Scientist: The target is a CopC domain-containing protein from an unclassified Devosia: MHTIIRNLARAAALAIFCVGAQTLPSLAHAELVSSVPAADAVVEVMPEALVLTFSESIEPAFSKIEIVGPDGLAVGGTSFAIDPANGASVIVTLPAGLPDGSYTVDWAAVAADGHKVSGTYSFDVK

The starting binder is a nanobody, numbered sequentially along its chain: QVQLVESGGGLVQAEGSLRLSCLVSGDSIEDNAMGWYRQAPGKQREFVARISEWGSTKYADSVRGRFTISKDNSKKTLYLQMGSLQPEDTAVYYCRLDSDKPYWGQGTQVTVSS

Here is the predicted structure of the unmutated complex.
């Protein structure tokens, strides 16, 4: 009787630990904290680069940032790199000659733990 | 071979609604950005709405708040729900798929009467 109860308690504790370890609540990871230009900003001059700052470091090889111009098309000739001074910040270099109008930034970030999060924001150039 | 076929256009009174459909064959819609464009007589084709491969959306200022782009991957169909239609929305509406290259449908006419 006691040995069976003790073995059941160990199995239950192990199952709880395994279930708990596998069902840990999903945490919000690589959320976009801020950007330059800011979401919904209106700027007079198209910047040479965008800065996106995330809540934690992201994996650039598995992350994507796409800028969509006023014509509904992705802006070509962009590149992005992690800010060497801040692993949670991404610098997106833009080509010259982009027109005035509404721009949408679509991002999909992968945190160091492999979790994927995506989002979008816009700014206007007038 | 990729083909896009629009449907759902027609004649509608001002303040009315229409839903456009774009059936895609020969490619997946879930991995590609898609969009709607329109061309009124004597005008250049203009952007209306886009949905990214992630599902994020962008709208032209003239339609924001009145139109909704969406897709149904199981039906391989892109939609444009158009509400509060005005005569200025009269145009041929084109579906676009951005895959290995851009693909266009043949267009569907939308006419909004006052």
């Amino acid at each position: 009787m006691h040995t069976i109860i003790r073995n059941l308690a160990r199995a239950a504790a192990l199952a709880i630990f395994c279930v708990g370890a596998q069902t840990l609540p999903s945490l919000a990871h690589a959320e976009l904290v801020s950007s330059v230009p800011a979401a919904d900003a209106v700027v007079e001059v198209m910047p040479e680069a965008l800065v996106l700052t995330f809540s934690e470091s992201i994996e650039p090889a598995f992350s994507k940032i796409e800028i969509v111009g006023p014509d509904g098309l992705a802006v070509g000739g962009t590149s992005f790199a992690i800010d060497p001074a801040n692993g949670a910040s991404v610098i997106v270099t833009l080509p010259a000659g982009l027109p005035d109008g509404s721009y949408t930034v679509d991002w999909a970030a992968v945190a160091a733990d492999g979790h994927k999060v995506s989002g979008t924001y816009s700014f206007d150039v007038k | 071979q990729v083909q896009l076929v629009e449907s759902g256009g027609g004649l509608v009174q001002a303040e009315g609604s229409l839903r456009l459909s774009c059936l895609v064959s020969g490619d997946s819609i879930e991995d590609n950005a898609m969009g709607w464009y329109r061309q009124a007589p004597g005008k250049q084709r203009e952007f209306v709405a886009r949905i990214s491969e992630w599902g994020s959306t962008k709208y032209a200022d003239s339609v924001r708040g009145r139109f909704t782009i969406s897709k149904d991957n199981s039906k391989k169909t892109l939609y444009l729900q158009m509400g509060s239609l005005q005569p200025e929305d009269t145009a041929v509406y084109y579906c676009r798929l951005d895959s290995d290259k851009p693909y266009w449908g043949q267009g569907t006419q939308v006419t909004v009467s006052s």

Colleague: The structures and effects discussed here all come from computation, and none has been verified by measurement.

Scientist: Suppose the nanobody carries K58E in CDR2. Is it predicted to become a poorer binder?

Colleague: Yes, a far poorer one. Binder Lys58 lies against target Val68 and Thr104, hydrogen-bonding to Thr104 and the Ser102 backbone. With glutamate, the model finds no reliable binding arrangement. A shorter, acidic side chain presumably cannot replace lysine's reach and hydrogen-bond donation. The starting design remains the parent.

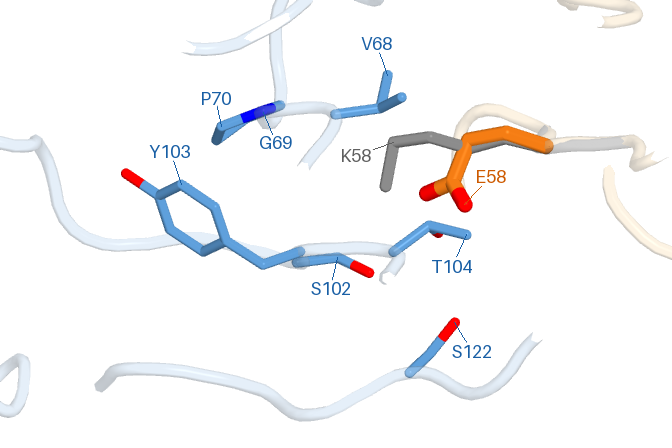
K58E overlaid on the parent's pose near target Val68, Ser102 and Thr104, with the old side chain gray, the new one orange and target residues blue. Each close-up shows one of several predicted models, with close polar atoms joined by dashes; the text goes by what most predictions agree on, which may be fewer bonds.

Scientist: Is it true that R50E, W54D and K58N together leave predicted binding unaffected?

Colleague: No, it drops, and the placement becomes uncertain. In the parent's CDR2, Arg50 forms a salt bridge with target Glu66, touches Val68 and hydrogen-bonds to the Gly72 backbone. Binder Trp54 covers target Lys64, Asp106 and Ala108. The new acids could repel Glu66 and Asp106, but with Lys58 also replaced, no single mutation can be blamed.

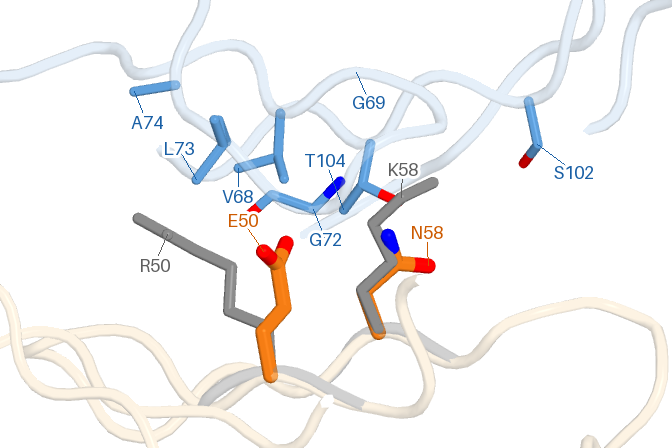
R50E and K58N overlaid on the parent's pose, near target Val68, Gly72 and Thr104.

Scientist: Briefly: D31G with S56G, and binding?

Colleague: The pair improves predicted binding, and this candidate becomes the parent. Binder position 31, in CDR1, has no lasting target contact before or after. In CDR2, Ser56 rests against target Asp106, which glycine only grazes. These contacts don't explain the gain, and neither mutation can be credited alone.

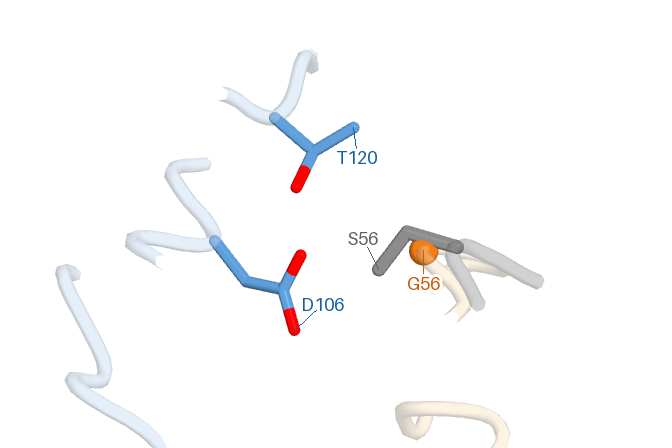
S56G beside target Asp106 and Thr120.

Scientist: What is the expected effect of R50V with G56K?

Colleague: They are expected to diminish binding greatly, leaving no dependable pose. Valine cannot make arginine's salt bridge to target Glu66 or its hydrogen bond to Gly72. Lysine also adds bulk beside target Asp106, so either mutation could contribute.

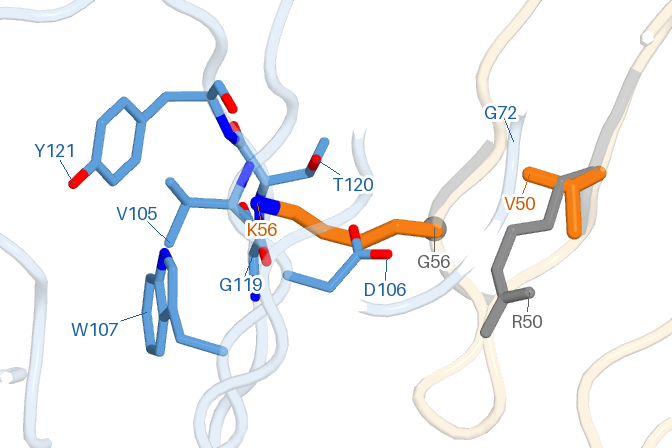
R50V and G56K overlaid on the parent's pose, near target Gly72, Asp106 and Thr120.

Scientist: Choose one label for K58W: beneficial, detrimental or neutral.

Colleague: Strongly detrimental, in the prediction. The parent's Lys58 hydrogen-bonds to target Ser102 and Thr104 while lying along Val68. Tryptophan offers hydrophobic surface, but its rigid ring probably cannot reproduce those bonds, and no clear docking emerges.

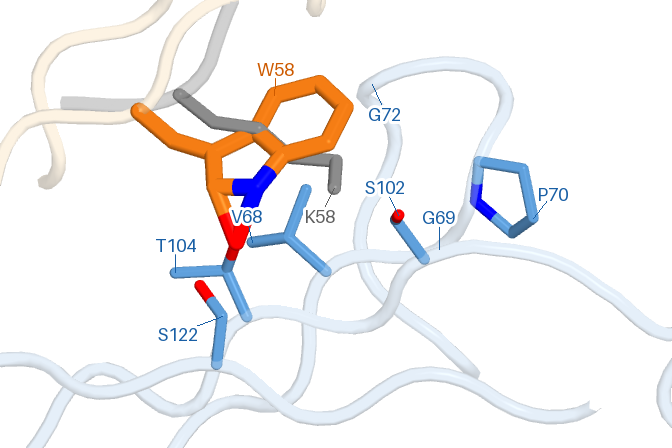
K58W near target Val68, Ser102 and Thr104.

Scientist: True or false: R50S strengthens binding.

Colleague: False; predicted binding gets much weaker, and the complex is poorly defined. This candidate isolates binder position 50. Serine is neutral and probably too short to span target Glu66, Val68 and Gly72 as arginine does.

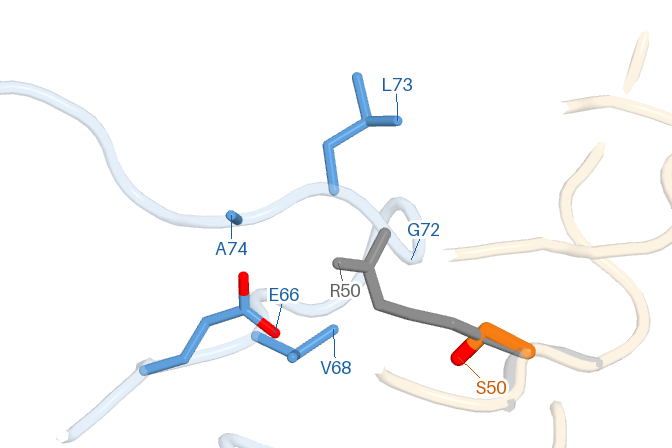
R50S overlaid on the parent's pose, near target Glu66, Val68 and Gly72.

Scientist: Suppose R50N, S52R and K58S are present. Does the model give a poorer binder?

Colleague: Yes, far poorer, with no trustworthy placement. Binder Ser52, in CDR2, touches target Asp106, and an arginine there could in principle pair with that acid. But any such benefit apparently fails to offset shortening both Arg50 and Lys58.

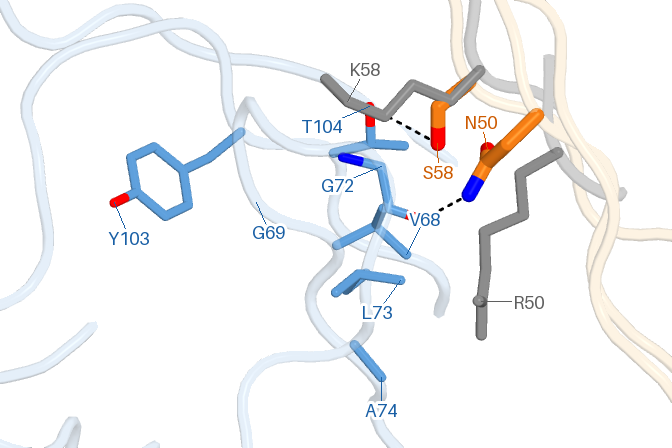
R50N and K58S near target Val68, Gly72 and Thr104.

Scientist: Is it true that K58N alone leaves binding unaffected?

Colleague: No, predicted binding drops sharply, and the pose is unresolved. Asparagine can donate hydrogen bonds, but it is short and uncharged. Polarity alone therefore seems insufficient to replace lysine against target Ser102 and Thr104.

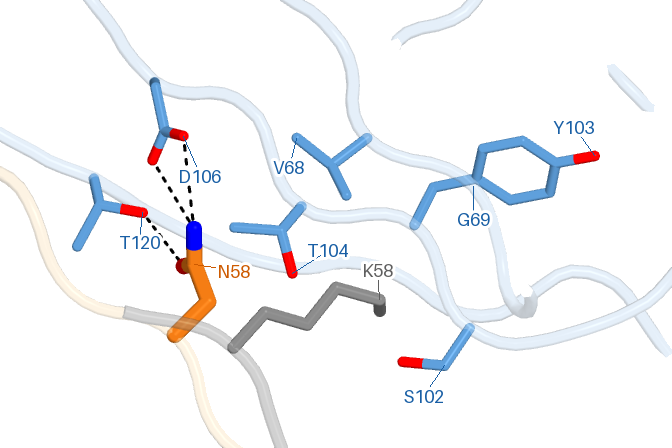
K58N near target Val68, Ser102 and Thr104.

Scientist: Briefly: S52P with G56Y?

Colleague: They badly impair predicted binding. Binder Ser52 and Gly56 both sit by target Asp106, and once they change, the model cannot place the nanobody with confidence. Proline may distort CDR2, or tyrosine may crowd the surface; this candidate cannot separate the two.

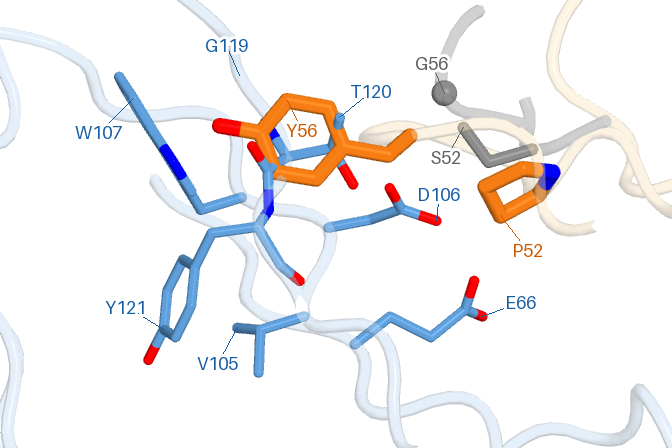
S52P and G56Y overlaid on the parent's pose, near target Glu66, Asp106 and Thr120.

Scientist: In short, what should I expect from G56H?

Colleague: It is expected to enhance binding, and this candidate becomes the parent. Where glycine only brushes target Asp106, histidine hydrogen-bonds to Asp106, Ser118 and the Gly119 backbone, and lies along Ser118, Gly119 and Thr120. Its flat ring can both donate and accept hydrogen bonds, which seems to suit this polar patch.

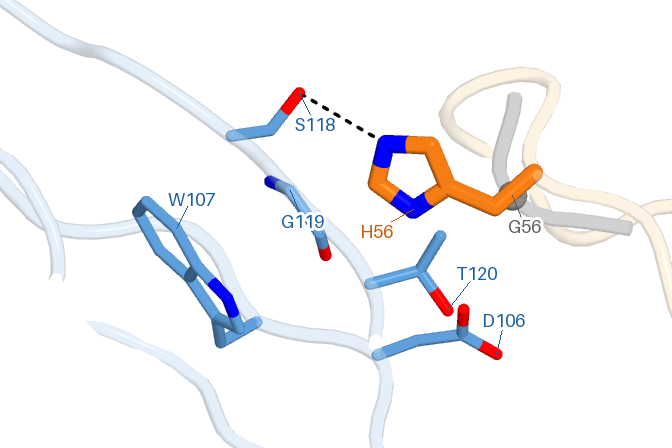
G56H among target Asp106, Ser118, Gly119 and Thr120.

Scientist: Which label fits H56T: beneficial, detrimental or neutral?

Colleague: Detrimental, by a large predicted margin. Threonine keeps a hydrogen bond to target Asp106 and contact with Thr120, but loses Ser118 and Gly119. Binder Lys58 also loses a hydrogen bond to target Ser102. Since glycine is tolerated here, the missing ring may be only part of the reason; threonine's branched shape might also strain the loop.

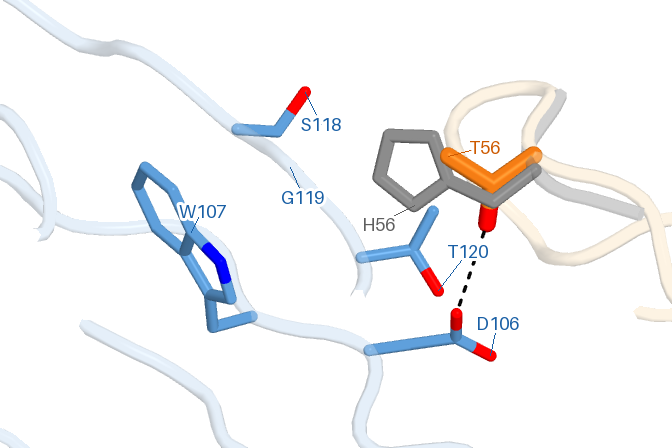
H56T near target Asp106, Ser118, Gly119 and Thr120.

Scientist: True or false: R50V, S52R and R96Q together strengthen binding.

Colleague: False; computed binding gets far weaker, with no settled pose. In the parent, Ser52 only skims target Asp106, and Arg96, in CDR3, only skims target Leu73. Losing Arg50's bridge to target Glu66 is the likeliest cause, given R50S, though the other mutations may add to it.

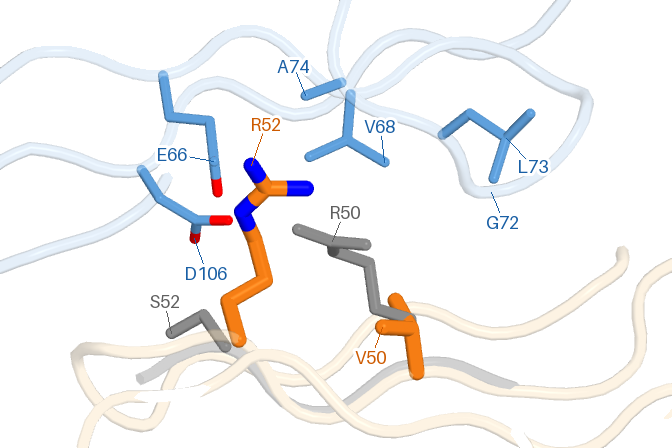
R50V and S52R overlaid on the parent's pose, near target Glu66, Gly72 and Asp106.

Scientist: Suppose we have E53K, H56K and R96V. Is that a poorer binder?

Colleague: Yes, much poorer by prediction, and the nanobody shifts on the target. In CDR2, Glu53's salt bridge to target Lys64 gives way to one between Lys53 and target Glu66. Lys56 touches target Ser118 but lacks histidine's hydrogen bonds. Binder Val96, Asp98 and framework Tyr37 meet target Leu73, and Tyr37 gains a bond to the Gly72 backbone. Meanwhile, framework Phe47 leaves target Asp71 and Gly72, and binder Trp54 leaves Ser118. The new contacts apparently don't repay those lost.

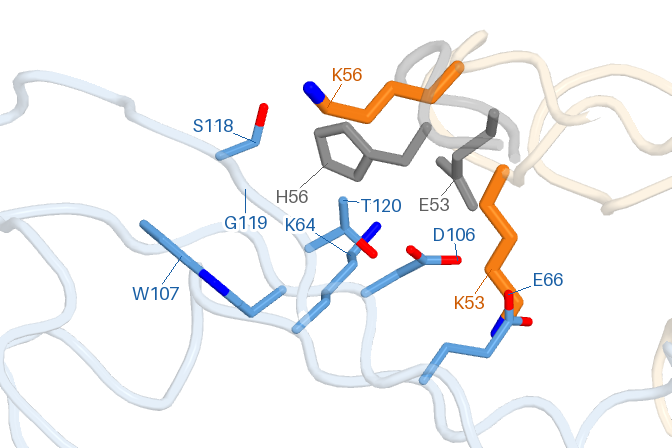
E53K and H56K near target Lys64, Glu66, Asp106 and Ser118.

Scientist: Is it true that R50Y with K58R leaves binding unaffected?

Colleague: No, modelled binding falls steeply, and no convincing complex forms. Tyrosine cannot make a salt bridge with target Glu66. Arginine keeps the charge at binder position 58, but its broader tip may fit poorly by target Ser102 and Thr104. Their separate effects are unknown.

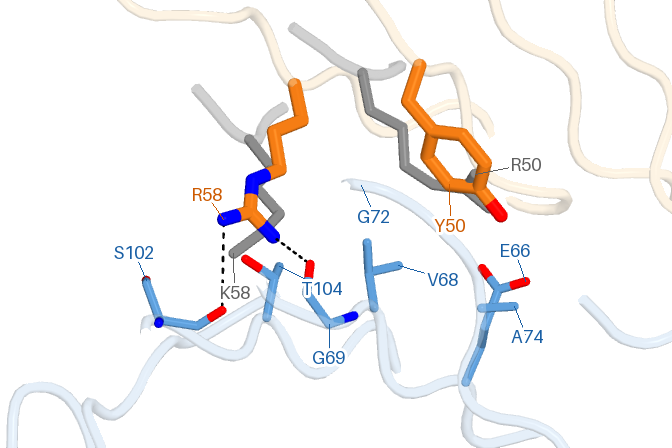
R50Y and K58R near target Glu66, Val68, Ser102 and Thr104.

Scientist: Briefly: R50W with H56S?

Colleague: They severely impair predicted binding and leave the pose in doubt. Tryptophan gives binder position 50 bulk without the charge that pairs with target Glu66. Serine restores the starting residue at 56, probably giving up histidine's reach to target Ser118 and Gly119.

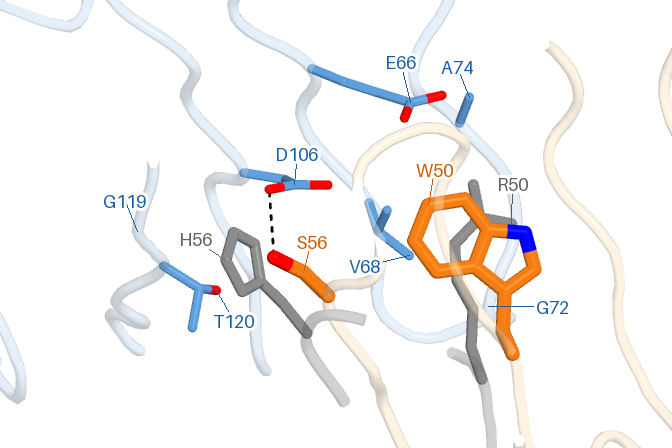
R50W and H56S near target Glu66, Gly72, Asp106 and Gly119.

Scientist: What is the expected effect of W54E with K58R?

Colleague: They are expected to diminish binding greatly, again without a reliable pose. The parent's Trp54 spreads over target Lys64, Asp106, Trp107, Ala108 and Ser118. Glutamate removes that broad surface and brings negative charge near Asp106. Lys58 changes too, so the cost cannot be divided between them.

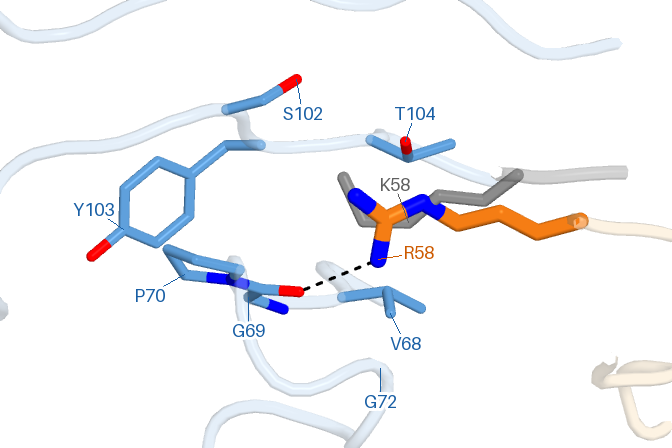
K58R near target Val68, Ser102 and Thr104.

Scientist: Choose a label for M34V, E53D and H56G together: beneficial, detrimental or neutral.

Colleague: Beneficial in the prediction, so all three are carried forward. Binder position 34, in CDR1, makes no persistent target contact either way. Asp53 gives up the salt bridge to target Lys64, and Gly56 trades histidine's hydrogen bonds for faint contact with target Asp106 and Thr120. However, binder Ser52 and Trp54 now hydrogen-bond to Asp106, and Trp54 gains target Glu66 while leaving Ser118. CDR2 may settle better around Asp106, but no mutation can take the credit alone.

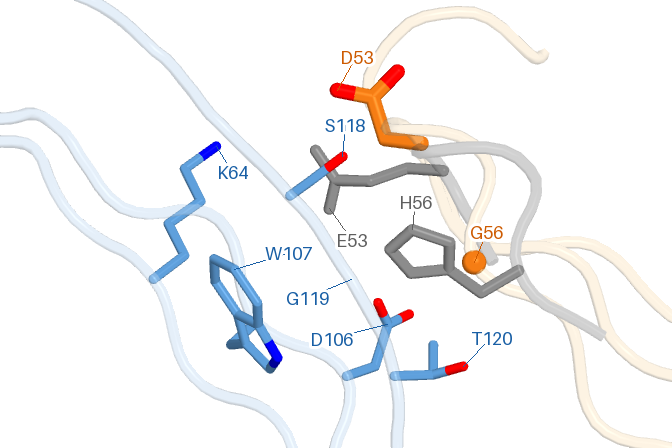
E53D and H56G near target Lys64, Asp106, Ser118 and Thr120.

Scientist: Which design is best overall?

Colleague: That last candidate, which differs from the start by D31G, M34V, E53D and S56G. It is predicted to bind far better than the starting design, with a confidently modelled interface.

Its sequence is: QVQLVESGGGLVQAEGSLRLSCLVSGDSIEGNAVGWYRQAPGKQREFVARISDWGGTKYADSVRGRFTISKDNSKKTLYLQMGSLQPEDTAVYYCRLDSDKPYWGQGTQVTVSS

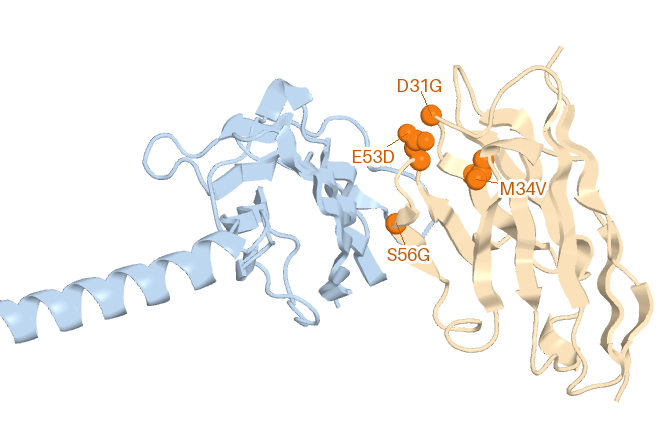
The whole final complex, with the target pale blue, the binder pale orange and side chains that differ from the start as orange spheres.

Scientist: What does this target want from a binder?

Colleague: The predictions favor long, positive side chains at two CDR2 positions: Arg50 for target Glu66, Val68 and Gly72, and Lys58 for target Val68, Ser102 and Thr104. Every candidate that replaces either fares worse.

They also favor a broad aromatic, Trp54, over target Lys64, Glu66 and Asp106 to Ala108, with small, polar Ser52 bonding to Asp106, although neither position is changed alone. Binder Tyr37 and Phe47 hold the target's Asp71–Gly72 loop, and Arg96 rests on target Leu73.

At binder position 56, histidine beats glycine as a single mutation, yet glycine serves in the best design, alongside Val34 and Asp53. The salt bridge to target Lys64 appears dispensable in that setting. The predictions argue against threonine at 56, against combinations that put an acid at 54 or arginine or proline at 52, and above all against giving up Arg50 or Lys58.